# Side-chain replacements in a minibinder against a UBA domain-containing protein

The target is a UBA domain-containing protein from Oceanospirillaceae, or possibly one domain of it.

Target sequence: MDHNKLSTQLKQLLKQGYSKDEIRNLIIAPRAAVEQALCELQSQHNQQQQQARILRGQADFAISLRR

Starting minibinder sequence: SREAERIAREFVRYLEAGDPENLATANFYIFSEFAGDADMVEEIFRAILRRVRDPRDARALREHFRNVLRIIRRRLAA

Folding the sequences together gives this model.
Amino acid sequence: MDHNKLSTQLKQLLKQGYSKDEIRNLIIAPRAAVEQALCELQSQHNQQQQQARILRGQADFAISLRR
Amino acid sequence: SREAERIAREFVRYLEAGDPENLATANFYIFSEFAGDADMVEEIFRAILRRVRDPRDARALREHFRNVLRIIRRRLAA
Repeated sequence: MDHNKLSTQLKQLLKQGYSKDEIRNLIIAPRAAVEQALCELQSQHNQQQQQARILRGQADFAISLRR
Repeated sequence: SREAERIAREFVRYLEAGDPENLATANFYIFSEFAGDADMVEEIFRAILRRVRDPRDARALREHFRNVLRIIRRRLAA
């Protein structure tokens, strides 16, 4: 299966609230391809969370300077 | 239904041709297009199983379809 197509399908299912275990049972694709795509999507999520923590810290610091 | 029979014929055609990419696409289409209608999904799966000739394929697909239906029905009940 085309990797981009698989990644798009997995993103859609994750957005809809399916767990990784449910996705593994729903998708017909080579197991290695599914695991690679899930791993890549988790890395993207971690990067987004790290960016959100940085932005929140900057906002919290700015708020703490106000009296 | 007529749509369920059409989808099942296409699925089995891909299975018998050994076309894994189209088979995977057909599988995703069924549960994504009909996610809110577990009875339609079950009807399609039953139509597929009626058409599968190889008993090993039938057994593997029955197990897969049972798992898919369990997941879909659980989510609709939540």

Every structure described here is predicted, and every binding outcome is inferred from those predictions, with nothing measured.

## The start of helix 2

The first step makes the replacement Pro20→Leu at the start of the binder's helix 2. The predicted affinity it confers roughly equals that of the starting design. Pro20 has no lasting contact with the target, whereas the leucine is modelled against target Leu65 and Arg66, outside the patch that the starting design occupies. A new contact in a model therefore need not bring an advantage. The starting sequence remains the working design, the best so far and the one on which the next replacement is made.

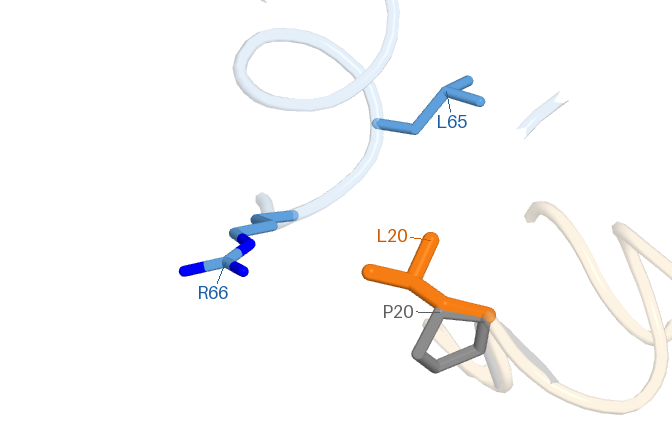
Pro20→Leu beside target Leu65 and Arg66, with the old binder laid onto the new pose, the old side chain in gray, the new one in orange and target residues in blue. Dashes in these pictures mark polar contacts in a single prediction; some don't hold up in repeat predictions, and the text doesn't count them.

## Helix 4 and the surface around target Leu26

Ile71→Asn, in binder helix 4, is predicted to weaken binding to the target greatly. Ile71 rests against target Tyr18, Glu22 and Leu26, and with asparagine in its place the binder can no longer be positioned reliably. An aromatic ring, a leucine and the carbon stem of a glutamate make a largely nonpolar surface. An amide pressed against it would probably give up water without finding good hydrogen-bond partners. Ile71 stays.

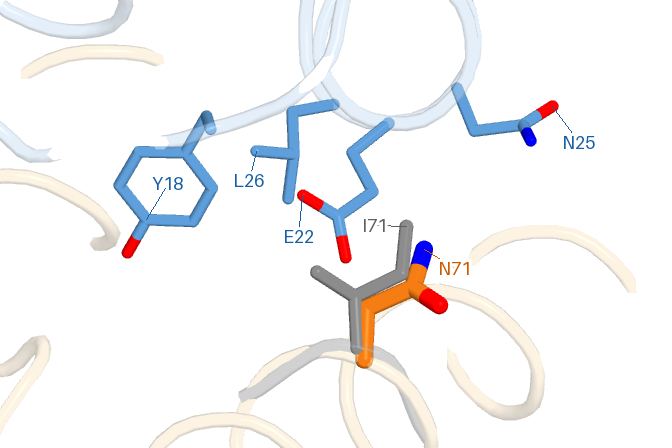
Ile71→Asn laid onto the earlier design's pose, with target Tyr18, Glu22, Asn25 and Leu26.

Next comes His64→Ser, two turns back along the same helix. It seems from the prediction that this variant binds far less strongly than the working design. His64 hydrogen-bonds to the backbone of target Asn25 and lies against target Leu26 and Ile28, while the serine variant yields no trustworthy model of the complex. Serine can form hydrogen bonds too, but it is probably too short to reach the same partner and has no ring to cover the nonpolar neighbours. The histidine is kept.

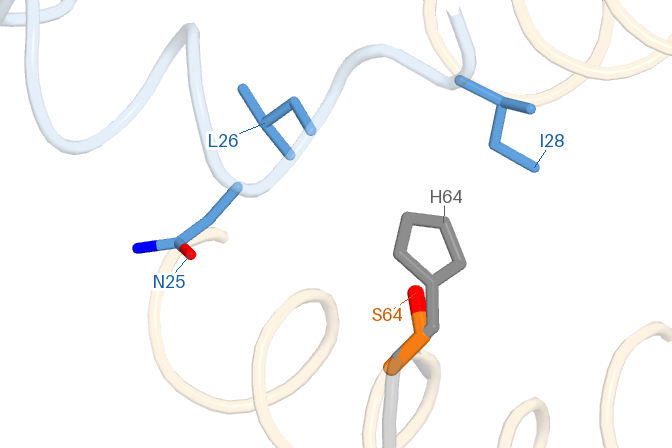
His64→Ser laid onto the earlier design's pose, with target Asn25, Leu26 and Ile28.

## The binding face of helix 2

The following step is Ser32→Gln, in binder helix 2. The computed affinity conferred by glutamine exceeds that of the working design. Ser32 only grazes target Gln12, but Gln32 hydrogen-bonds to target Gln12 and Gln16. The longer side chain apparently spans a gap that serine cannot. Amides also make natural partners for one another, since each can both donate and accept hydrogen bonds. Gln32 enters the working design.

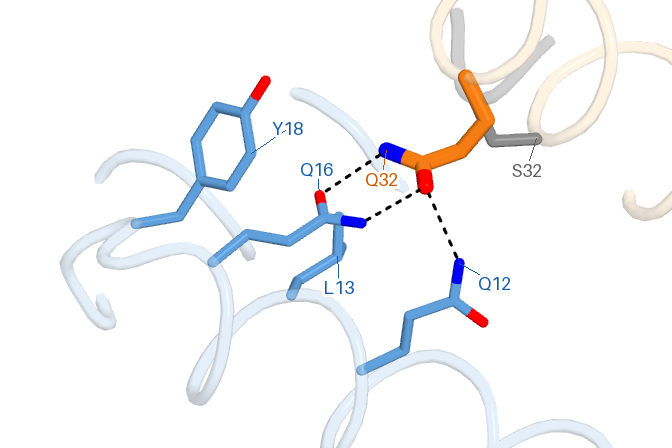
Ser32→Gln with target Gln12, Leu13, Gln16 and Tyr18.

One turn earlier in the binder, Phe28→Leu sharply weakens predicted binding. In the working design, the ring of Phe28 lies across target Gln9, Gln12, Leu13 and Ile27. With leucine, the binder's placement becomes uncertain, so its contacts cannot be read. Although both residues are hydrophobic, leucine is smaller and lacks a flat face, which suggests that this site depends on size and shape as well as nonpolar character. Phe28 is retained.

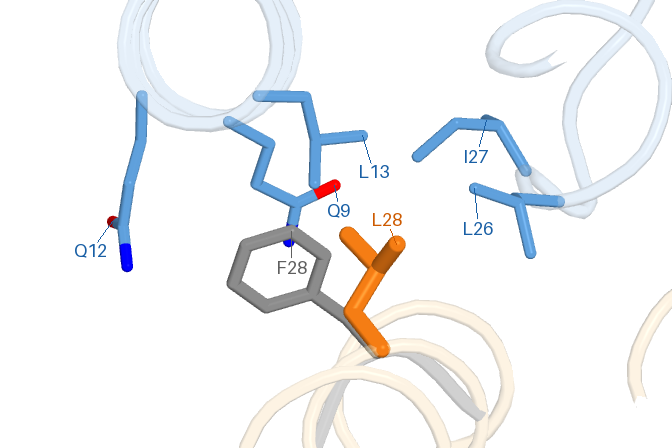
Phe28→Leu laid onto the earlier design's pose, with target Gln9, Gln12, Leu13, Leu26 and Ile27.

Near the start of binder helix 2, Glu21→Ile gives a variant that seems, as modelled, to bind less strongly than the working design. Glu21 hydrogen-bonds to the backbone of target Asp2, although this brings it near that residue's negative charge. Isoleucine removes both the like-charge pairing and the hydrogen bond, and leans on target Met1 instead. The glutamate's polar interaction may be worth more than the repulsion costs, and Glu21 stays.

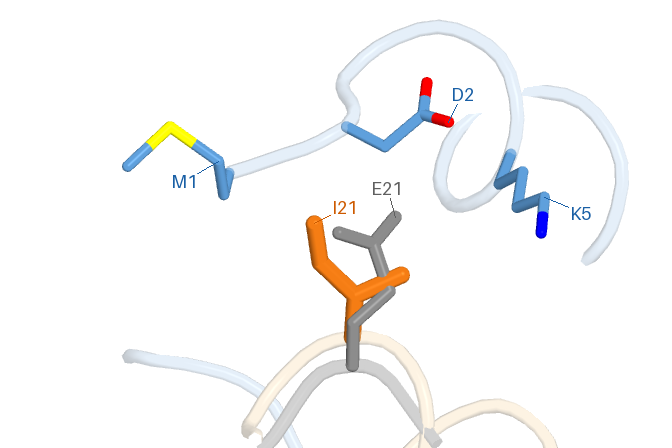
Glu21→Ile with target Met1, Asp2 and Lys5.

## Helix 4 opposite target Tyr18

The binder replacement Ile71→Asn now recurs, this time with Gln32 present. The expected affinity it confers trails that of the working design by a wide margin. As before, isoleucine sits against target Tyr18, Glu22 and Leu26, and the asparagine variant has no dependable bound arrangement. The hydrogen bonds added on helix 2 do not appear to make up for losing this nonpolar side chain on helix 4, so the replacement is again set aside.

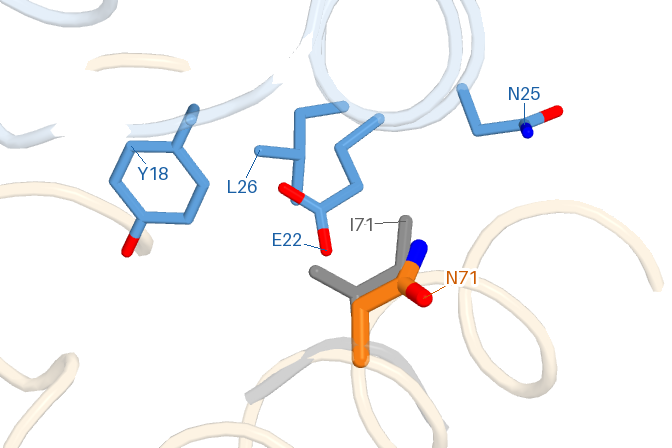
Ile71→Asn superimposed on the earlier design's pose, beside target Tyr18, Glu22, Asn25 and Leu26.

## Behind the binding face

Tyr14→Asp, in binder helix 1, is computed to weaken binding. Neither residue keeps in touch with the target, so the contacts do not explain the result. One possibility is an effect on the binder's own fold, because aspartate is poorly suited to the middle of a helix and cannot supply the packing of an aromatic ring. The working design keeps Tyr14.

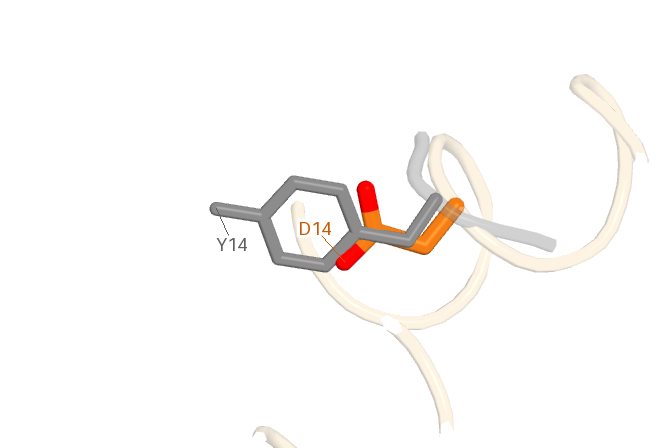
Tyr14→Asp, with no target residue near enough to be drawn.

The next step is Ala26→His, in binder helix 2. It seems that this variant binds far less strongly than the working design, judging by the prediction. Ala26 makes no persistent target contact, yet the histidine variant cannot be placed on the target with confidence. Here too, direct contacts offer no explanation. A bulky ring in a space suited to a methyl group might disturb the helix that presents binder Asn27 and Phe28. Alanine remains.

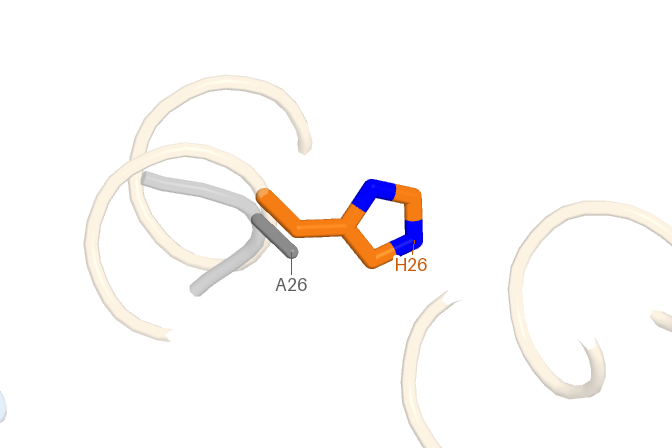
Ala26→His laid onto the earlier design's pose, with no target residue close enough to show.

## Helix 2 beside the target's amino terminus

With Pro20→Ile at the start of binder helix 2, the modelled affinity about equals that of the working design. The proline now brushes target Met1, while isoleucine has no stable target contact. Next door, binder Glu21 gains a salt bridge with target Lys5, but the changes bring no clear net benefit. The replacement is not carried forward.

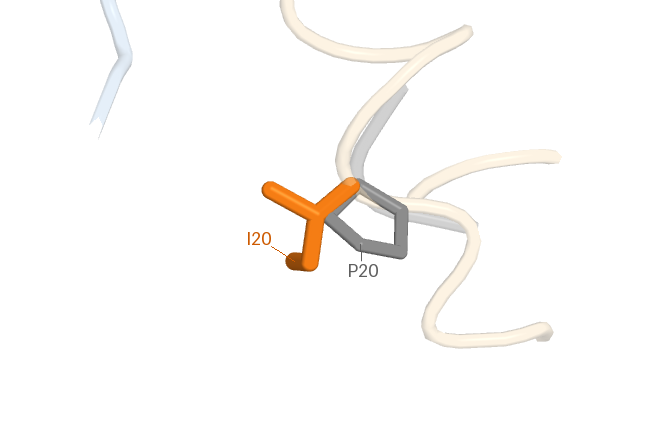
Pro20→Ile, with no target residue within drawing range.

Pro20→Leu, now made alongside Gln32, leaves predicted binding essentially unchanged. The proline's faint contact with target Met1 disappears, and this time leucine finds no regular partner on the target. Proline, isoleucine and leucine fare alike, which suggests that binder position 20 contributes little to the interface. Pro20 stays.

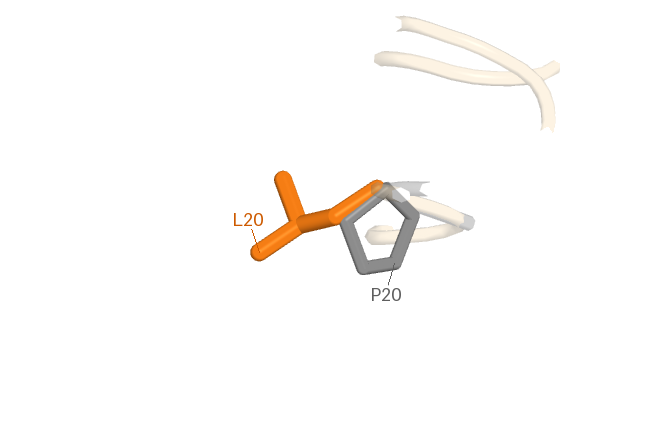
Pro20→Leu, with no target residue near enough to appear.

One turn further along binder helix 2 comes Ala24→Ser. It seems from the computed complex that this variant binds more strongly than the working design. Alanine touches target Met1, and serine keeps that contact while adding a hydrogen bond to the backbone of target Ile28. That residue lies in a loop, where backbone groups are more often free to take a partner than they are within a helix. Binder Glu21 also gains a salt bridge with target Lys5. The same bridge accompanies Pro20→Ile without a clear benefit, so the serine's hydrogen bond is the likelier cause. Ser24 joins Gln32 in the working design.

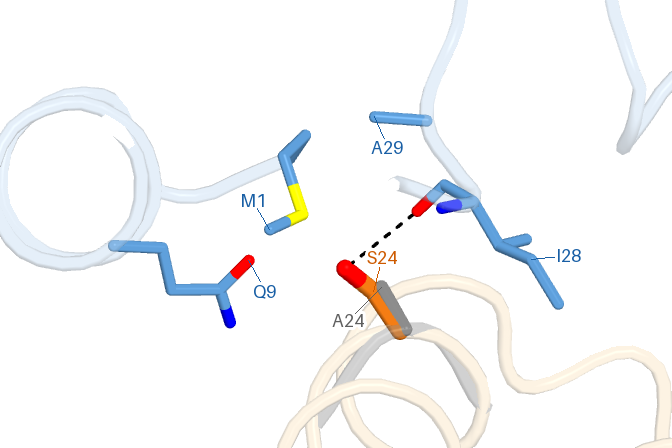
Ala24→Ser with target Met1, Gln9, Ile28 and Ala29, the old binder laid onto the new pose.

## The far end of helix 2 and neighbouring helix 3

The predicted affinity conferred by Phe31→Ile, in binder helix 2, exceeds that of the working design. Phe31 contacts target Leu13 and Leu26, whereas isoleucine keeps only Leu26. Binder Phe28 also loses its contact with target Ile27, so the contacts alone do not account for the gain. Perhaps the smaller side chain lets the surfaces settle together with less crowding while still covering Leu26. Compared with Phe28→Leu, this shows how differently two phenylalanines a turn apart can respond to trimming. Ile31 is carried forward with Ser24 and Gln32.

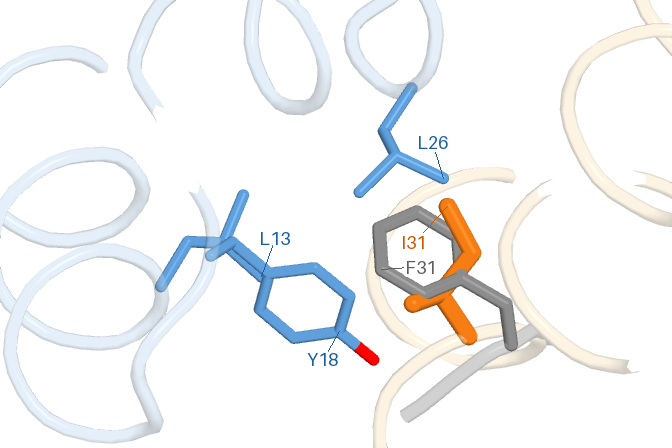
Phe31→Ile with target Leu13, Tyr18 and Leu26.

Val41→Leu, in binder helix 3, is expected to leave binding much as it is. Neither side chain engages the target consistently, and the replacement preserves nonpolar character. Elsewhere, the salt bridge between binder Arg74 and target Glu22 drops out of the model. Its loss without a clear penalty hints that this pair is a modest contributor, as salt bridges exposed to water often are. Val41 is kept.

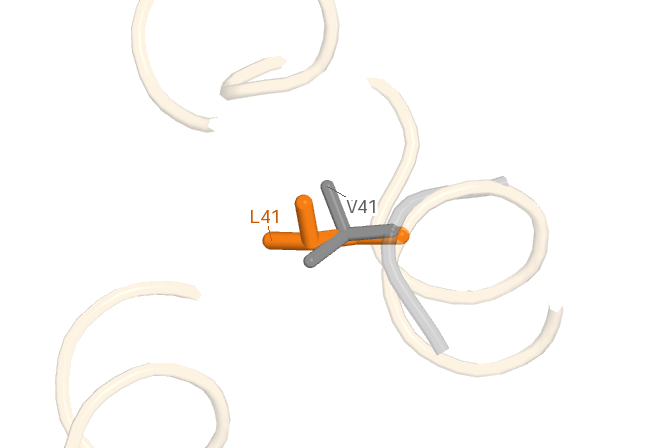
Val41→Leu, with no target residue close enough to be drawn.

Gln32→Ser returns this position in binder helix 2 to its starting residue. The variant appears in the prediction to bind less strongly than the working design. Gln32 at this stage hydrogen-bonds to target Gln16, while serine makes only glancing contact with target Gln12. Binder Arg75 also loses its hydrogen bond to the backbone of target Gly17. Glutamine is thus favored over serine in two sequence backgrounds, which supports the idea that reach matters here. Gln32 stays.

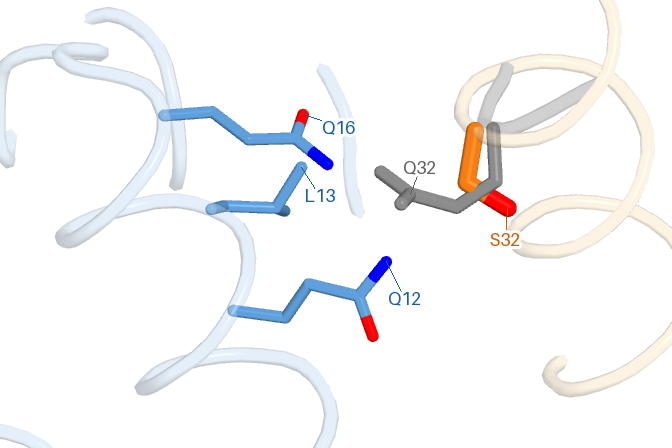
Gln32→Ser with target Gln12, Leu13 and Gln16.

## Charged and polar side chains in and around the interface

The computed affinity conferred by Glu21→Lys, in binder helix 2, trails that of the working design. Glu21 lies against target Asp2 and Lys5, close to the like charge of the first and in a salt bridge with the second. Lysine still touches Asp2 but forms no salt bridge with it, and binder Ser24 loses contact with target Met1. Asp2 alone would seem to invite a positive charge, but reversing the charge forfeits the pairing with Lys5, which probably matters more. The glutamate is retained.

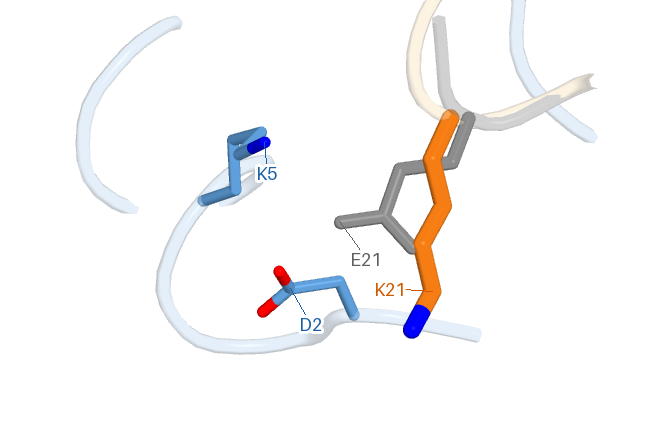
Glu21→Lys with target Asp2 and Lys5.

In the middle of binder helix 2, Asn27→Ser is predicted to weaken binding severely. Asn27 hydrogen-bonds to the backbone of target Leu26 and rests against target Ile28. Serine preserves the Ile28 contact but loses the hydrogen bond, and a new contact between binder Phe11 and target Ile28 does not compensate. A backbone partner has little freedom to move toward a shorter side chain, so asparagine's length and geometry are probably what this site needs. Asn27 remains.

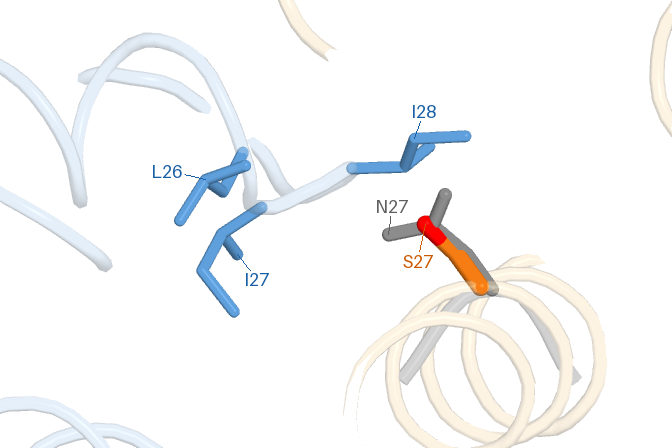
Asn27→Ser with target Leu26, Ile27 and Ile28.

The next replacement is Met40→Glu, in binder helix 3. It seems from the model that this variant binds about as strongly as the working design. Neither methionine nor glutamate has a sustained contact with the target, and the position is presumably exposed enough to tolerate a charge. The working design keeps Met40.

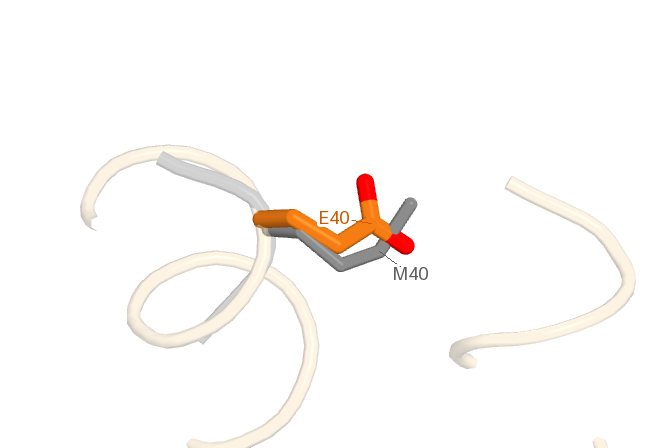
Met40→Glu, with no target residue near enough to show.

Back on binder helix 2, the predicted affinity conferred by Glu21→Arg falls below that of the working design. Like lysine, arginine touches target Asp2 without forming a salt bridge, and the glutamate's interaction with target Lys5 is gone. Isoleucine, lysine and arginine all lack a carboxylate, which may explain why all do worse: that group can either accept a hydrogen bond from the backbone of Asp2 or pair with Lys5. Glu21 stays.

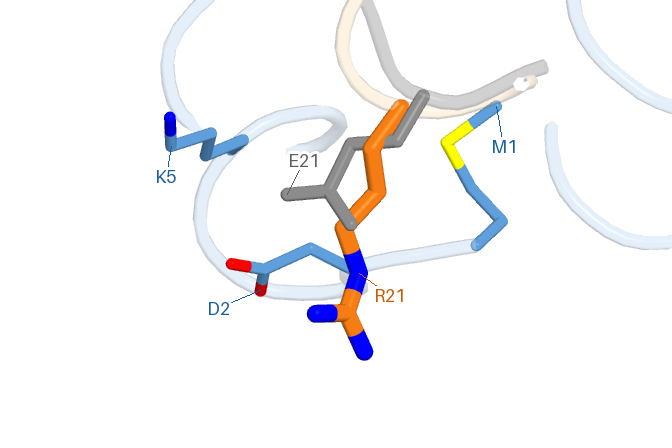
Glu21→Arg with target Met1, Asp2 and Lys5.

## The interface as a whole

The best design in the series differs from the start by Ala24→Ser, Phe31→Ile and Ser32→Gln. Its predicted binding is far better than that of the starting design, and its interface is modelled with confidence.

Final minibinder sequence: SREAERIAREFVRYLEAGDPENLSTANFYIIQEFAGDADMVEEIFRAILRRVRDPRDARALREHFRNVLRIIRRRLAA

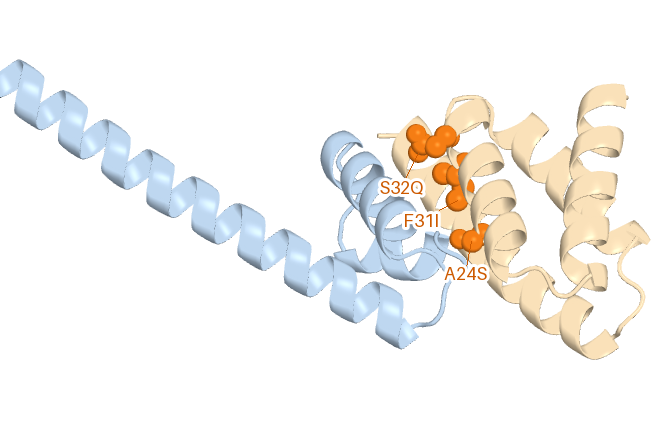
The whole final complex, with the target in pale blue, the binder in pale orange and the side chains that differ from the start as orange spheres.

The predictions favor a binder that uses helices 2 and 4 to cover the nonpolar surface formed by target Leu13, Tyr18, Leu26 and Ile28. On the binder, they prefer a broad aromatic ring at position 28, a branched nonpolar side chain at 71, and isoleucine over phenylalanine at 31. Binder Val68, Arg74 and Arg75 also meet the target, though no replacement tests them directly.

Around that surface, the predictions favor polar side chains of the length needed to reach their partners. Binder Ser24, Asn27 and His64 hydrogen-bond to the target backbone at Ile28, Leu26 and Asn25, respectively. Binder Gln32 extends an amide to target Gln16, and an acidic residue at binder position 21 suits target Lys5 despite the nearby Asp2.

The largest predicted losses come from shortening binder Asn27 or His64 to serine, trading Phe28 for leucine, making Ile71 a polar asparagine, or enlarging Ala26 to histidine. A positive or nonpolar residue at binder position 21 and aspartate at 14 are also best avoided, while the replacements tried at 20, 40 and 41 make little difference. Overall, the predictions favor well-fitted nonpolar packing bordered by hydrogen bonds, especially to the target's backbone from Asn25 to Ile28.